A tyrosine on a helix, close to a phenylalanine and an isoleucine, offered a hydrophobic foothold on the target, the HTH HARE-type domain of the probable DNA-directed RNA polymerase subunit delta from Bacillus cereus. The binder was an antibody Fv. All structures and binding outcomes described here were computed rather than measured.

Target sequence: CSMIEVVHSVLGDKKQATTFNELVQEIAQVLGLSQEQVNAKIAQFYTDLNIDGRFINLGENRWGLRSW

Starting design: VH: EVQLLESGGGLVQPGGSLRLSCAASGFTISDSLMSWVRQAPGKGLEWVSSILWFADSIYYADSVKGRFTISRDNSKNTLYLQMNSLRAEDTAVYYCARHAGSRGDYGSNAGVWGQGTTVTVSS VL: QAVLTQPASLSASPGASASLTCTLRSGISVGDYIIYWYQQKPGSPPQYLLRYKSDSRKQQGSGVPSRFSGSKDASANAGILLISGLQSEDEADYYCMIIDDSDLVFGGGTKLTVL

Predicted structure:
Amino acid sequence: CSMIEVVHSVLGDKKQATTFNELVQEIAQVLGLSQEQVNAKIAQFYTDLNIDGRFINLGENRWGLRSW
Amino acid sequence: EVQLLESGGGLVQPGGSLRLSCAASGFTISDSLMSWVRQAPGKGLEWVSSILWFADSIYYADSVKGRFTISRDNSKNTLYLQMNSLRAEDTAVYYCARHAGSRGDYGSNAGVWGQGTTVTVSS
Amino acid sequence: QAVLTQPASLSASPGASASLTCTLRSGISVGDYIIYWYQQKPGSPPQYLLRYKSDSRKQQGSGVPSRFSGSKDASANAGILLISGLQSEDEADYYCMIIDDSDLVFGGGTKLTVL
């Protein structure tokens, strides 16, 4: 299960704007990743988030689903 | 008006040290994936080091680990590369670059490179 | 084994198309990566062209003509940069790049000659 798909699921469940740091914490917990493992993956993950049309940056480092 | 301006290159003997600087304008380096990429004469691009906006994560190519140190000064919006124990194979143009994966990069141009600064390591 | 392999050179005629490949080593899959492309002309720094993950997840660099496009060939495990309607100013070195965990990995580059 990829980080981007975990984020989609997490936002779908929360149904509210969520900070990037909170999303990273949720991803780490769901995928069982250490902080070092997550840190190494952030650059690609953040790029994935930005180019994926399902997600929208709502300002102040908060993210949501465009479908809302 | 996004710009990166490198400085600090020069001629140095093997075993010497140099400190490269990269002044950024038009964006905030602490929100960015910043890197140093070098190009030896007539050769391709070789990644050297990166510093990421998340958790201040720092990464190095194996060829420079233990000899080079990347850092930034957020108050001056400036990236640095401290190069120690220089070798002839470190001779290259050193570019400062901002890459995709940076915050504030919502589908705009994600790649900005400086003009480079030349480091020559020769006895 | 190199992580990304690009042919060293490629020639094509003005007005034709050039297809530049960036092949990932065995053990990793092109489908898992965003492929970044850069152009470099002699005496100048590289310039970002575009990034491609899929047709719905891609981004053109600012000011980069639409005749530059990205794609992937999954059977060849390769990213592809297509340049259509070749012009003399397209003569340059072209590099692909991926972000592999913490590492930025460049291909060896392809020198495109427009004859």
């Amino acid at each position: 299960c990829s980080m981007i798909e975990v984020v989609h699921s997490v936002l779908g469940d929360k149904k509210q704007a969520t900070t990037f740091n909170e999303l990273v914490q949720e991803i780490a917990q769901v995928l069982g990743l250490s902080q070092e493992q997550v840190n190494a993956k952030i650059a690609q993950f953040y790029t994935d988030l930005n180019i994926d049309g399902r997600f929208i940056n709502l300002g102040e480092n908060r993210w949501g689903l465009r479908s809302w | 008006e996004v710009q990166l301006l490198e400085s600090g290159g020069g001629l140095v003997q093997p075993g010497g040290s140099l400190r490269l600087s990269c002044a950024a304008s038009g964006f905030t380096i602490s929100d960015s994936l910043m890197s140093w990429v070098r190009q030896a004469p007539g050769k391709g691009l070789e990644w050297v080091s990166s510093i990421l906006w998340f958790a201040d994560s720092i990464y190095y190519a194996d060829s420079v680990k233990g000899r080079f140190t990347i850092s930034r000064d957020n108050s001056k919006n400036t990236l640095y590369l401290q190069m120690n124990s220089l070798r002839a194979e470190d001779t290259a143009v050193y570019y400062c670059a901002r890459h995709a994966g940076s915050r504030g990069d919502y589908g705009s141009n994600a790649g900005v490179w400086g003009q480079g600064t030349t480091v020559t390591v020769s006895s | 084994q190199a992580v990304l392999t690009q042919p060293a050179s490629l020639s094509a005629s003005p007005g034709a198309s050039a297809s530049l490949t960036c092949t990932l080593r065995s053990g990793i899959s092109v489908g898992d990566y965003i492929i970044y492309w850069y152009q470099q002309k002699p005496g100048s720094p590289p310039q970002y062209l575009l990034r491609y993950k899929s047709d719905s997840r891609k981004q053109q660099g600012s000011g980069v003509p639409s005749r530059f496009s990205g794609s992937k060939d999954a059977s060849a495990n390769a990213g592809i940069l297509l340049i259509s309607g070749l012009q003399s100013e397209d003569e340059a070195d072209y590099y692909c790049m991926i972000i592999d965990d913490s590492d930025l990995v460049f291909g060896g580059g392809t020198k495109l000659t427009v004859l």

Numbering ran sequentially along each chain, not by an antibody scheme; residues labelled heavy or light belong to the binder, and all others to the target. In the starting model, heavy W53 lay against the tyrosine, Y46, and together with heavy L52 and heavy F54 covered F20, V24 and I42. Light I34 rested on T47 and I51, while salt bridges joined light D101 to K41, light K53 to D48 and light R57 to D52. Each trial was made from, and compared with, the best design so far, called the reference.

Trial 1 combined heavy F54->S, heavy Y59->S, heavy S102->L and light D101->P, and was predicted to bind far worse. No reliable pose emerged. The mutations removed an aromatic ring from F20, V24 and I42, a hydrogen-bond donor from the N39 backbone and the acidic partner of K41, but their effects could not be separated.

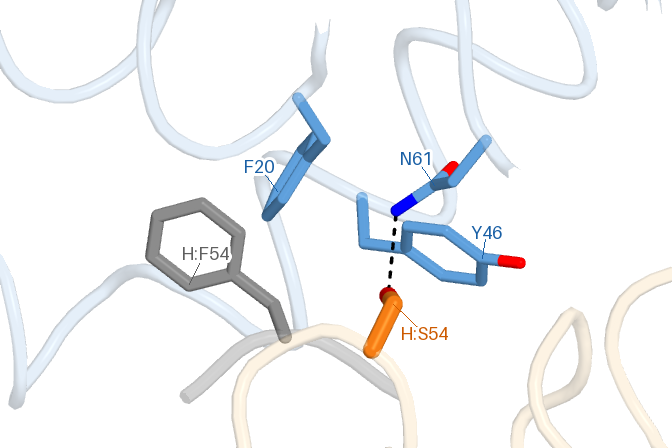
Heavy F54->S (old side chain gray, new orange) near target F20, Y46 and N61 (blue), with the old binder laid onto the new pose. Throughout, dashed lines are the polar contacts of just the one model drawn; the text follows the consensus of the predictions, so the two can differ.

In trial 2, heavy W53->M, heavy F54->W, heavy G101->L and light S102->M were strongly disfavored by the calculation. The complex could not be modelled with confidence. The set altered both CDR-H2 aromatics on F20, along with residues whose backbones had bonded to T47 and A40, so no single cause could be assigned.

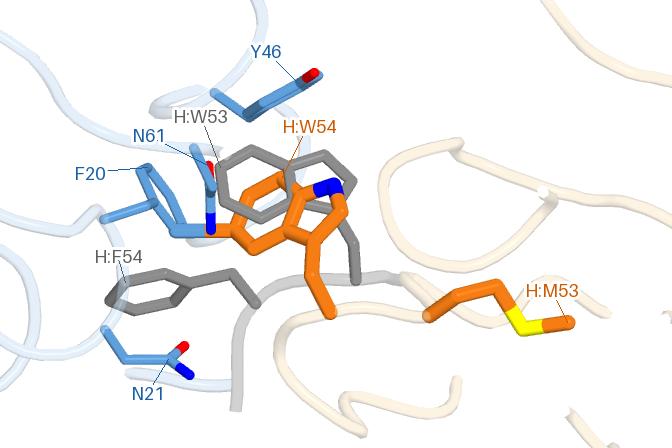
Heavy F54->W and heavy W53->M near F20, N21, Y46 and N61, with the old binder laid onto the new pose.

Trial 3 made heavy R103->S in CDR-H3, which was predicted to bind better and became the reference. The arginine had lain against Y46, whereas the serine only grazed N50. Y46 gained a hydrogen bond from the heavy D31 backbone and exchanged its packing with heavy W53 for heavy F54, which also reached N61. Removing a long side chain may have let the heavy loops settle differently around the tyrosine.

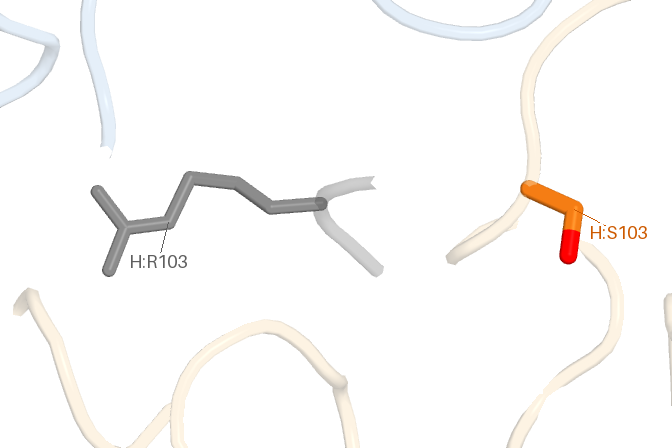
Heavy R103->S, with the old binder laid onto the new pose and no target residue close enough to draw.

With light D100->R in trial 4, the modelled interface deteriorated. Both side chains at this CDR-L3 position merely brushed Q44, so direct contacts did not explain the result. The charge reversal may have been unwelcome beside the bridge from light D101 to K41.

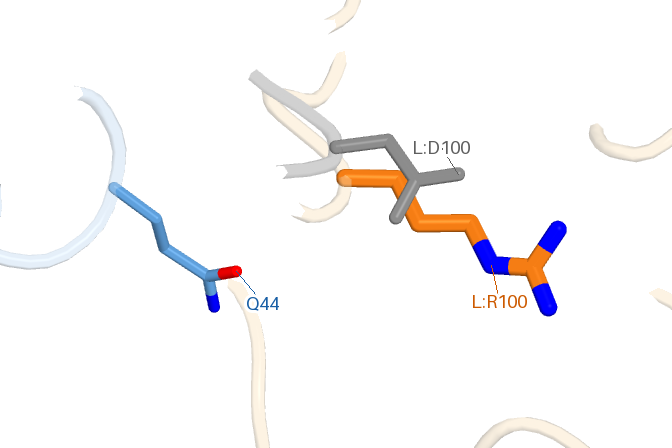
Light D100->R beside Q44.

Trial 5, light I34->T in CDR-L1, was predicted to be strongly deleterious. The isoleucine had spanned T47, D48 and I51, but the threonine reached only I51, and neighboring light Y33 lost its packing on Q44. A shorter, more polar side chain probably covered this helix face less well.

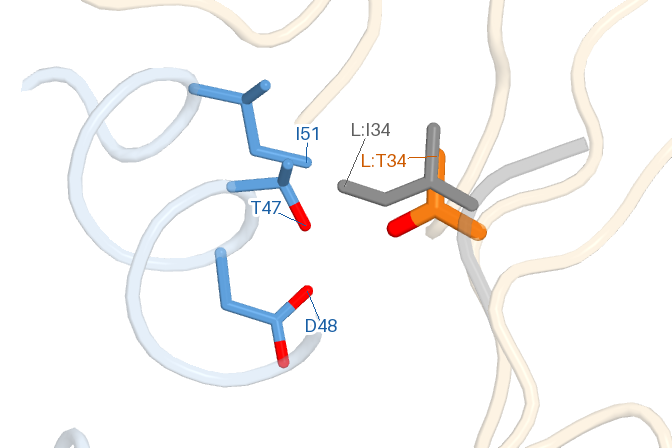
Light I34->T with T47, D48 and I51.

Heavy L33->Y, in trial 6, was predicted to be neutral and was not retained. The CDR-H1 leucine had made glancing contact with Y46 and T47, and the tyrosine packed against A43 and T47. Loss of the bond from heavy D31 to Y46 may have offset the added packing.

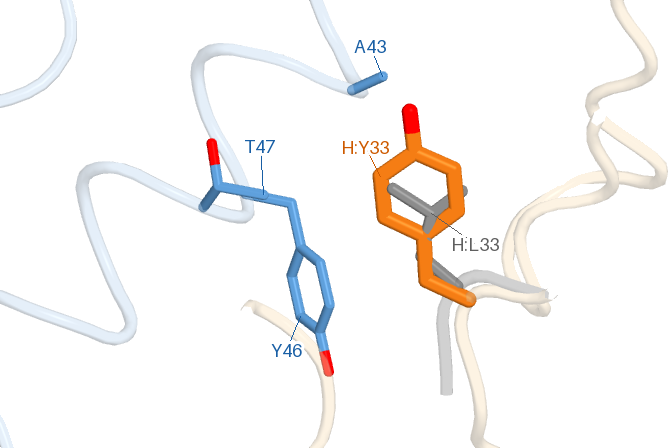
Heavy L33->Y with A43, Y46 and T47.

Trial 7 introduced light Y36->H, which left predicted binding about the same and the reference in place. The tyrosine had only skimmed T47 and the histidine made no persistent contact, suggesting that this CDR-L1 side chain contributed little directly.

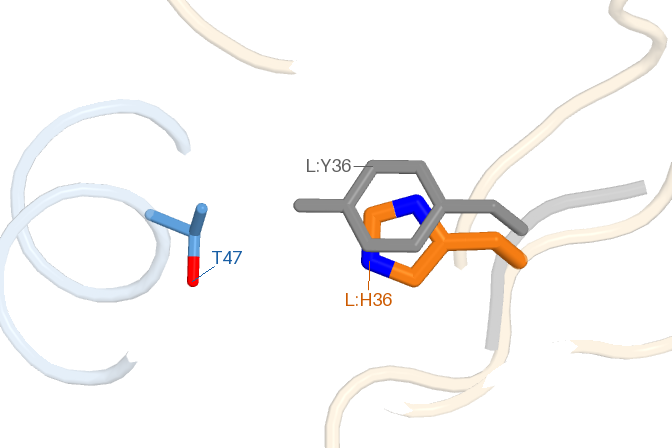
Light Y36->H near T47.

In trial 8, heavy S103->L was predicted to bind slightly worse. The serine's faint contact with N50 disappeared, and the leucine found no steady partner. Since the calculation preferred serine to both arginine and leucine, a small side chain appeared to suit this part of CDR-H3.

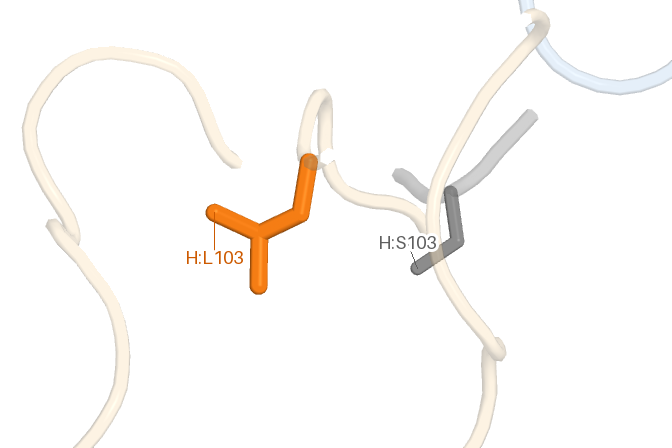
Heavy S103->L, with the old binder laid onto the new pose and no target residue within drawing range.

Light K53->E, in trial 9, was strongly disfavored by the calculation. The CDR-L2 lysine had formed a salt bridge with D48, whereas the glutamate made no lasting contact. The reversal probably replaced attraction with repulsion near an acidic stretch that also included D52.

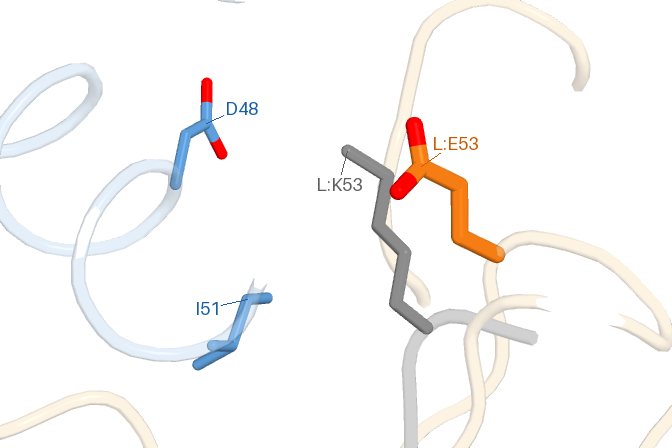
Light K53->E with D48 and I51.

Trial 10, heavy G104->S, was predicted to be neutral and was not kept. The serine packed against N50, which the glycine had scarcely reached. Heavy F54 withdrew from Y46 and N61 as heavy W53 engaged F20 and Y46. Similar exchanges had accompanied both neutral and deleterious mutations, making this shift a poor guide to outcome.

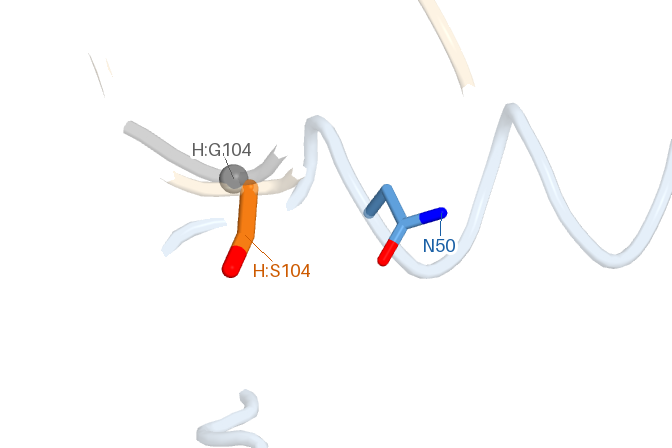
Heavy G104->S beside N50.

Trial 11 made light K58->F in CDR-L2 and was predicted to bind worse. The lysine had been in marginal contact with I51, and the phenylalanine had no stable target contact. The cost may have been indirect, since light K53 lost its salt bridge to D48, and packing was lost between light I34 and D48 and between light Y33 and Q44.

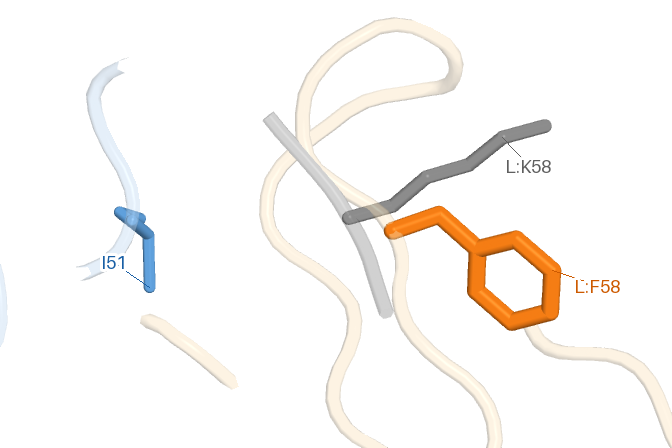
Light K58->F near I51.

Trial 12 combined heavy L52->F, heavy S102->G, heavy G104->S and heavy N109->A; predicted binding was essentially unchanged, and the reference stood. The phenylalanine reached F20 and I42 as well as the leucine's partner, Y46, while the CDR-H3 replacements made little or no contact. Heavy D31 lost its bond to Y46, so gains and losses may have cancelled.

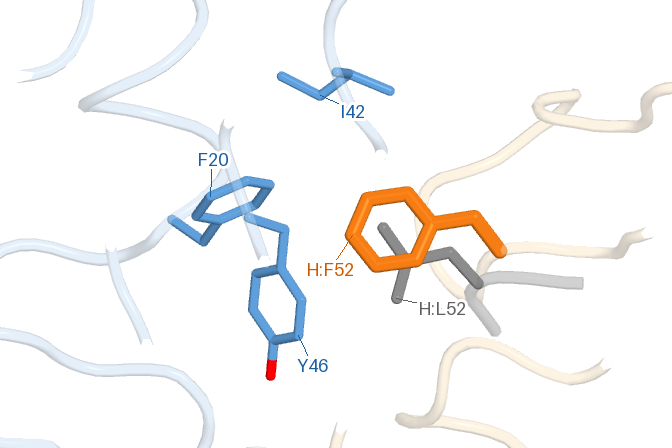
Heavy L52->F with F20, I42 and Y46.

Heavy Y106->P, in trial 13, was slightly favored by the calculation and was carried forward. The tyrosine had only grazed R66 in the reference, and the proline made no steady contact. However, heavy A100 now packed against Y46 and N50, and heavy F54 moved from Y46 and N61 to N21. Proline restricts the backbone and may have acted by reshaping CDR-H3.

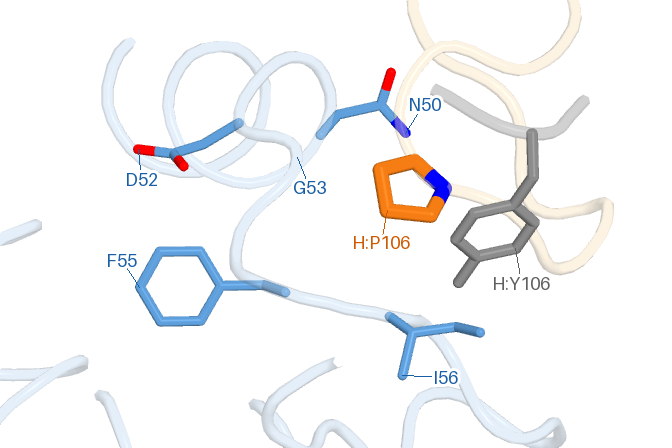
Heavy Y106->P near N50, D52, G53, F55 and I56, with the old binder laid onto the new pose.

With heavy A55->G, heavy S57->V, heavy H99->L and heavy A110->D in trial 14, the modelled interface improved slightly, giving a new reference. Heavy V57 packed against N39, where the serine had only brushed I42, and heavy L99 just reached T47; the other two positions had no steady contact before or after. Backbone hydrogen bonds formed from heavy S103 to Y46 and from heavy G104 to N57, although Y46 lost other contacts. No individual mutation could be credited.

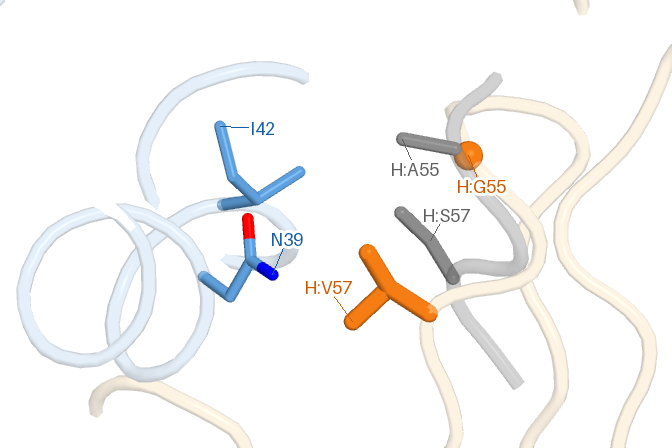
Heavy S57->V and heavy A55->G with N39 and I42.

Trial 15, light I99->Q in CDR-L3, was predicted to be neutral and was not adopted. The isoleucine had packed against A43, Q44 and T47. The glutamine kept the packing on Q44 and T47 and hydrogen-bonded to all three. These bonds may have done no more than repay the cost of taking an amide out of water.

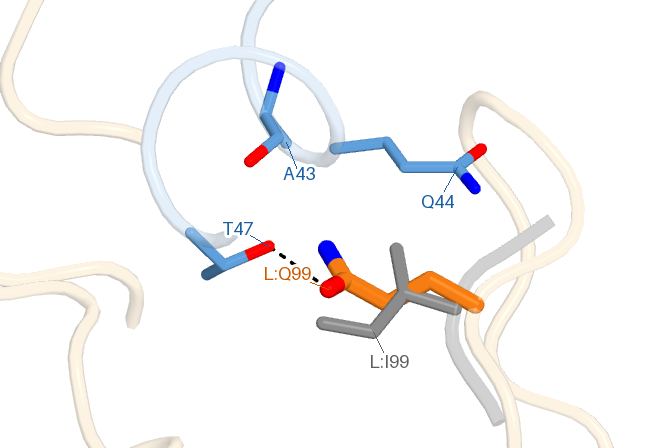
Light I99->Q with A43, Q44 and T47.

In trial 16, heavy N109->Y, light R57->N, light I99->V and light D100->R were together predicted to bind far worse. No dependable pose was obtained. In the reference, heavy N109 had bonded to N50, light R57 had bridged to D52, and light I99 had lain along A43, Q44 and T47. Only light D100->R had been tried alone, with a smaller predicted penalty, so the others may have contributed.

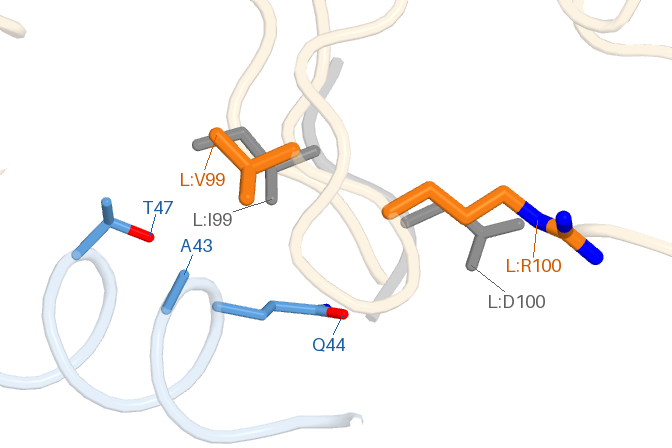
Light I99->V and light D100->R with A43, Q44 and T47.

The best design overall came from trial 14 and was predicted to bind far better than the start, with a confidently modelled interface. Its mutations all lay in the heavy chain: A55->G, S57->V, H99->L, R103->S, Y106->P and A110->D.

Final design: VH: EVQLLESGGGLVQPGGSLRLSCAASGFTISDSLMSWVRQAPGKGLEWVSSILWFGDVIYYADSVKGRFTISRDNSKNTLYLQMNSLRAEDTAVYYCARLAGSSGDPGSNDGVWGQGTTVTVSS VL: QAVLTQPASLSASPGASASLTCTLRSGISVGDYIIYWYQQKPGSPPQYLLRYKSDSRKQQGSGVPSRFSGSKDASANAGILLISGLQSEDEADYYCMIIDDSDLVFGGGTKLTVL

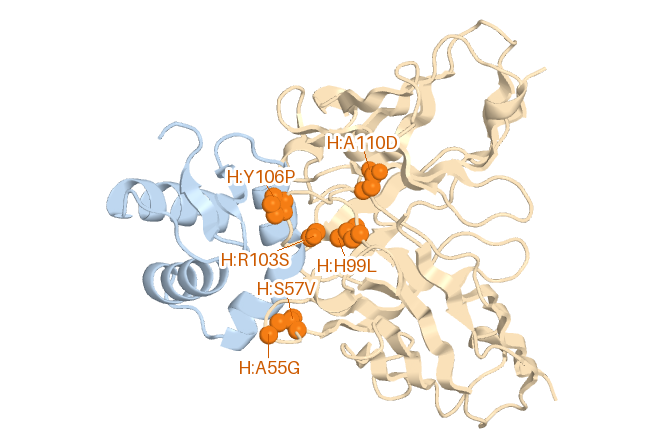
The final complex, with the target pale blue, the binder pale orange and side chains that differ from the start as orange spheres.

Overall, the predictions favored hydrophobic cover for F20, V24, I42 and Y46, supplied by heavy L52 and the aromatic heavy W53 and heavy F54, although none of these was mutated alone. In CDR-H3 they favored a small residue at heavy 103 and, slightly, proline at heavy 106, in a loop that ultimately hydrogen-bonded to Y46, N50 and N57. The clearest preferences lay on the light chain: an aliphatic side chain at light 34 able to span T47 and I51, and a positive charge at light 53 opposite D48. Light R57 and light D101 completed the charge pairing with D52 and K41, but were changed only in combinations. The calculation disfavored shortening light I34 to a polar residue, reversing the charge of light K53 or light D100, placing phenylalanine at light 58, and replacing several established contact residues at once. Extra packing or hydrogen bonds at heavy 33, heavy 104 or light 99 brought no predicted gain.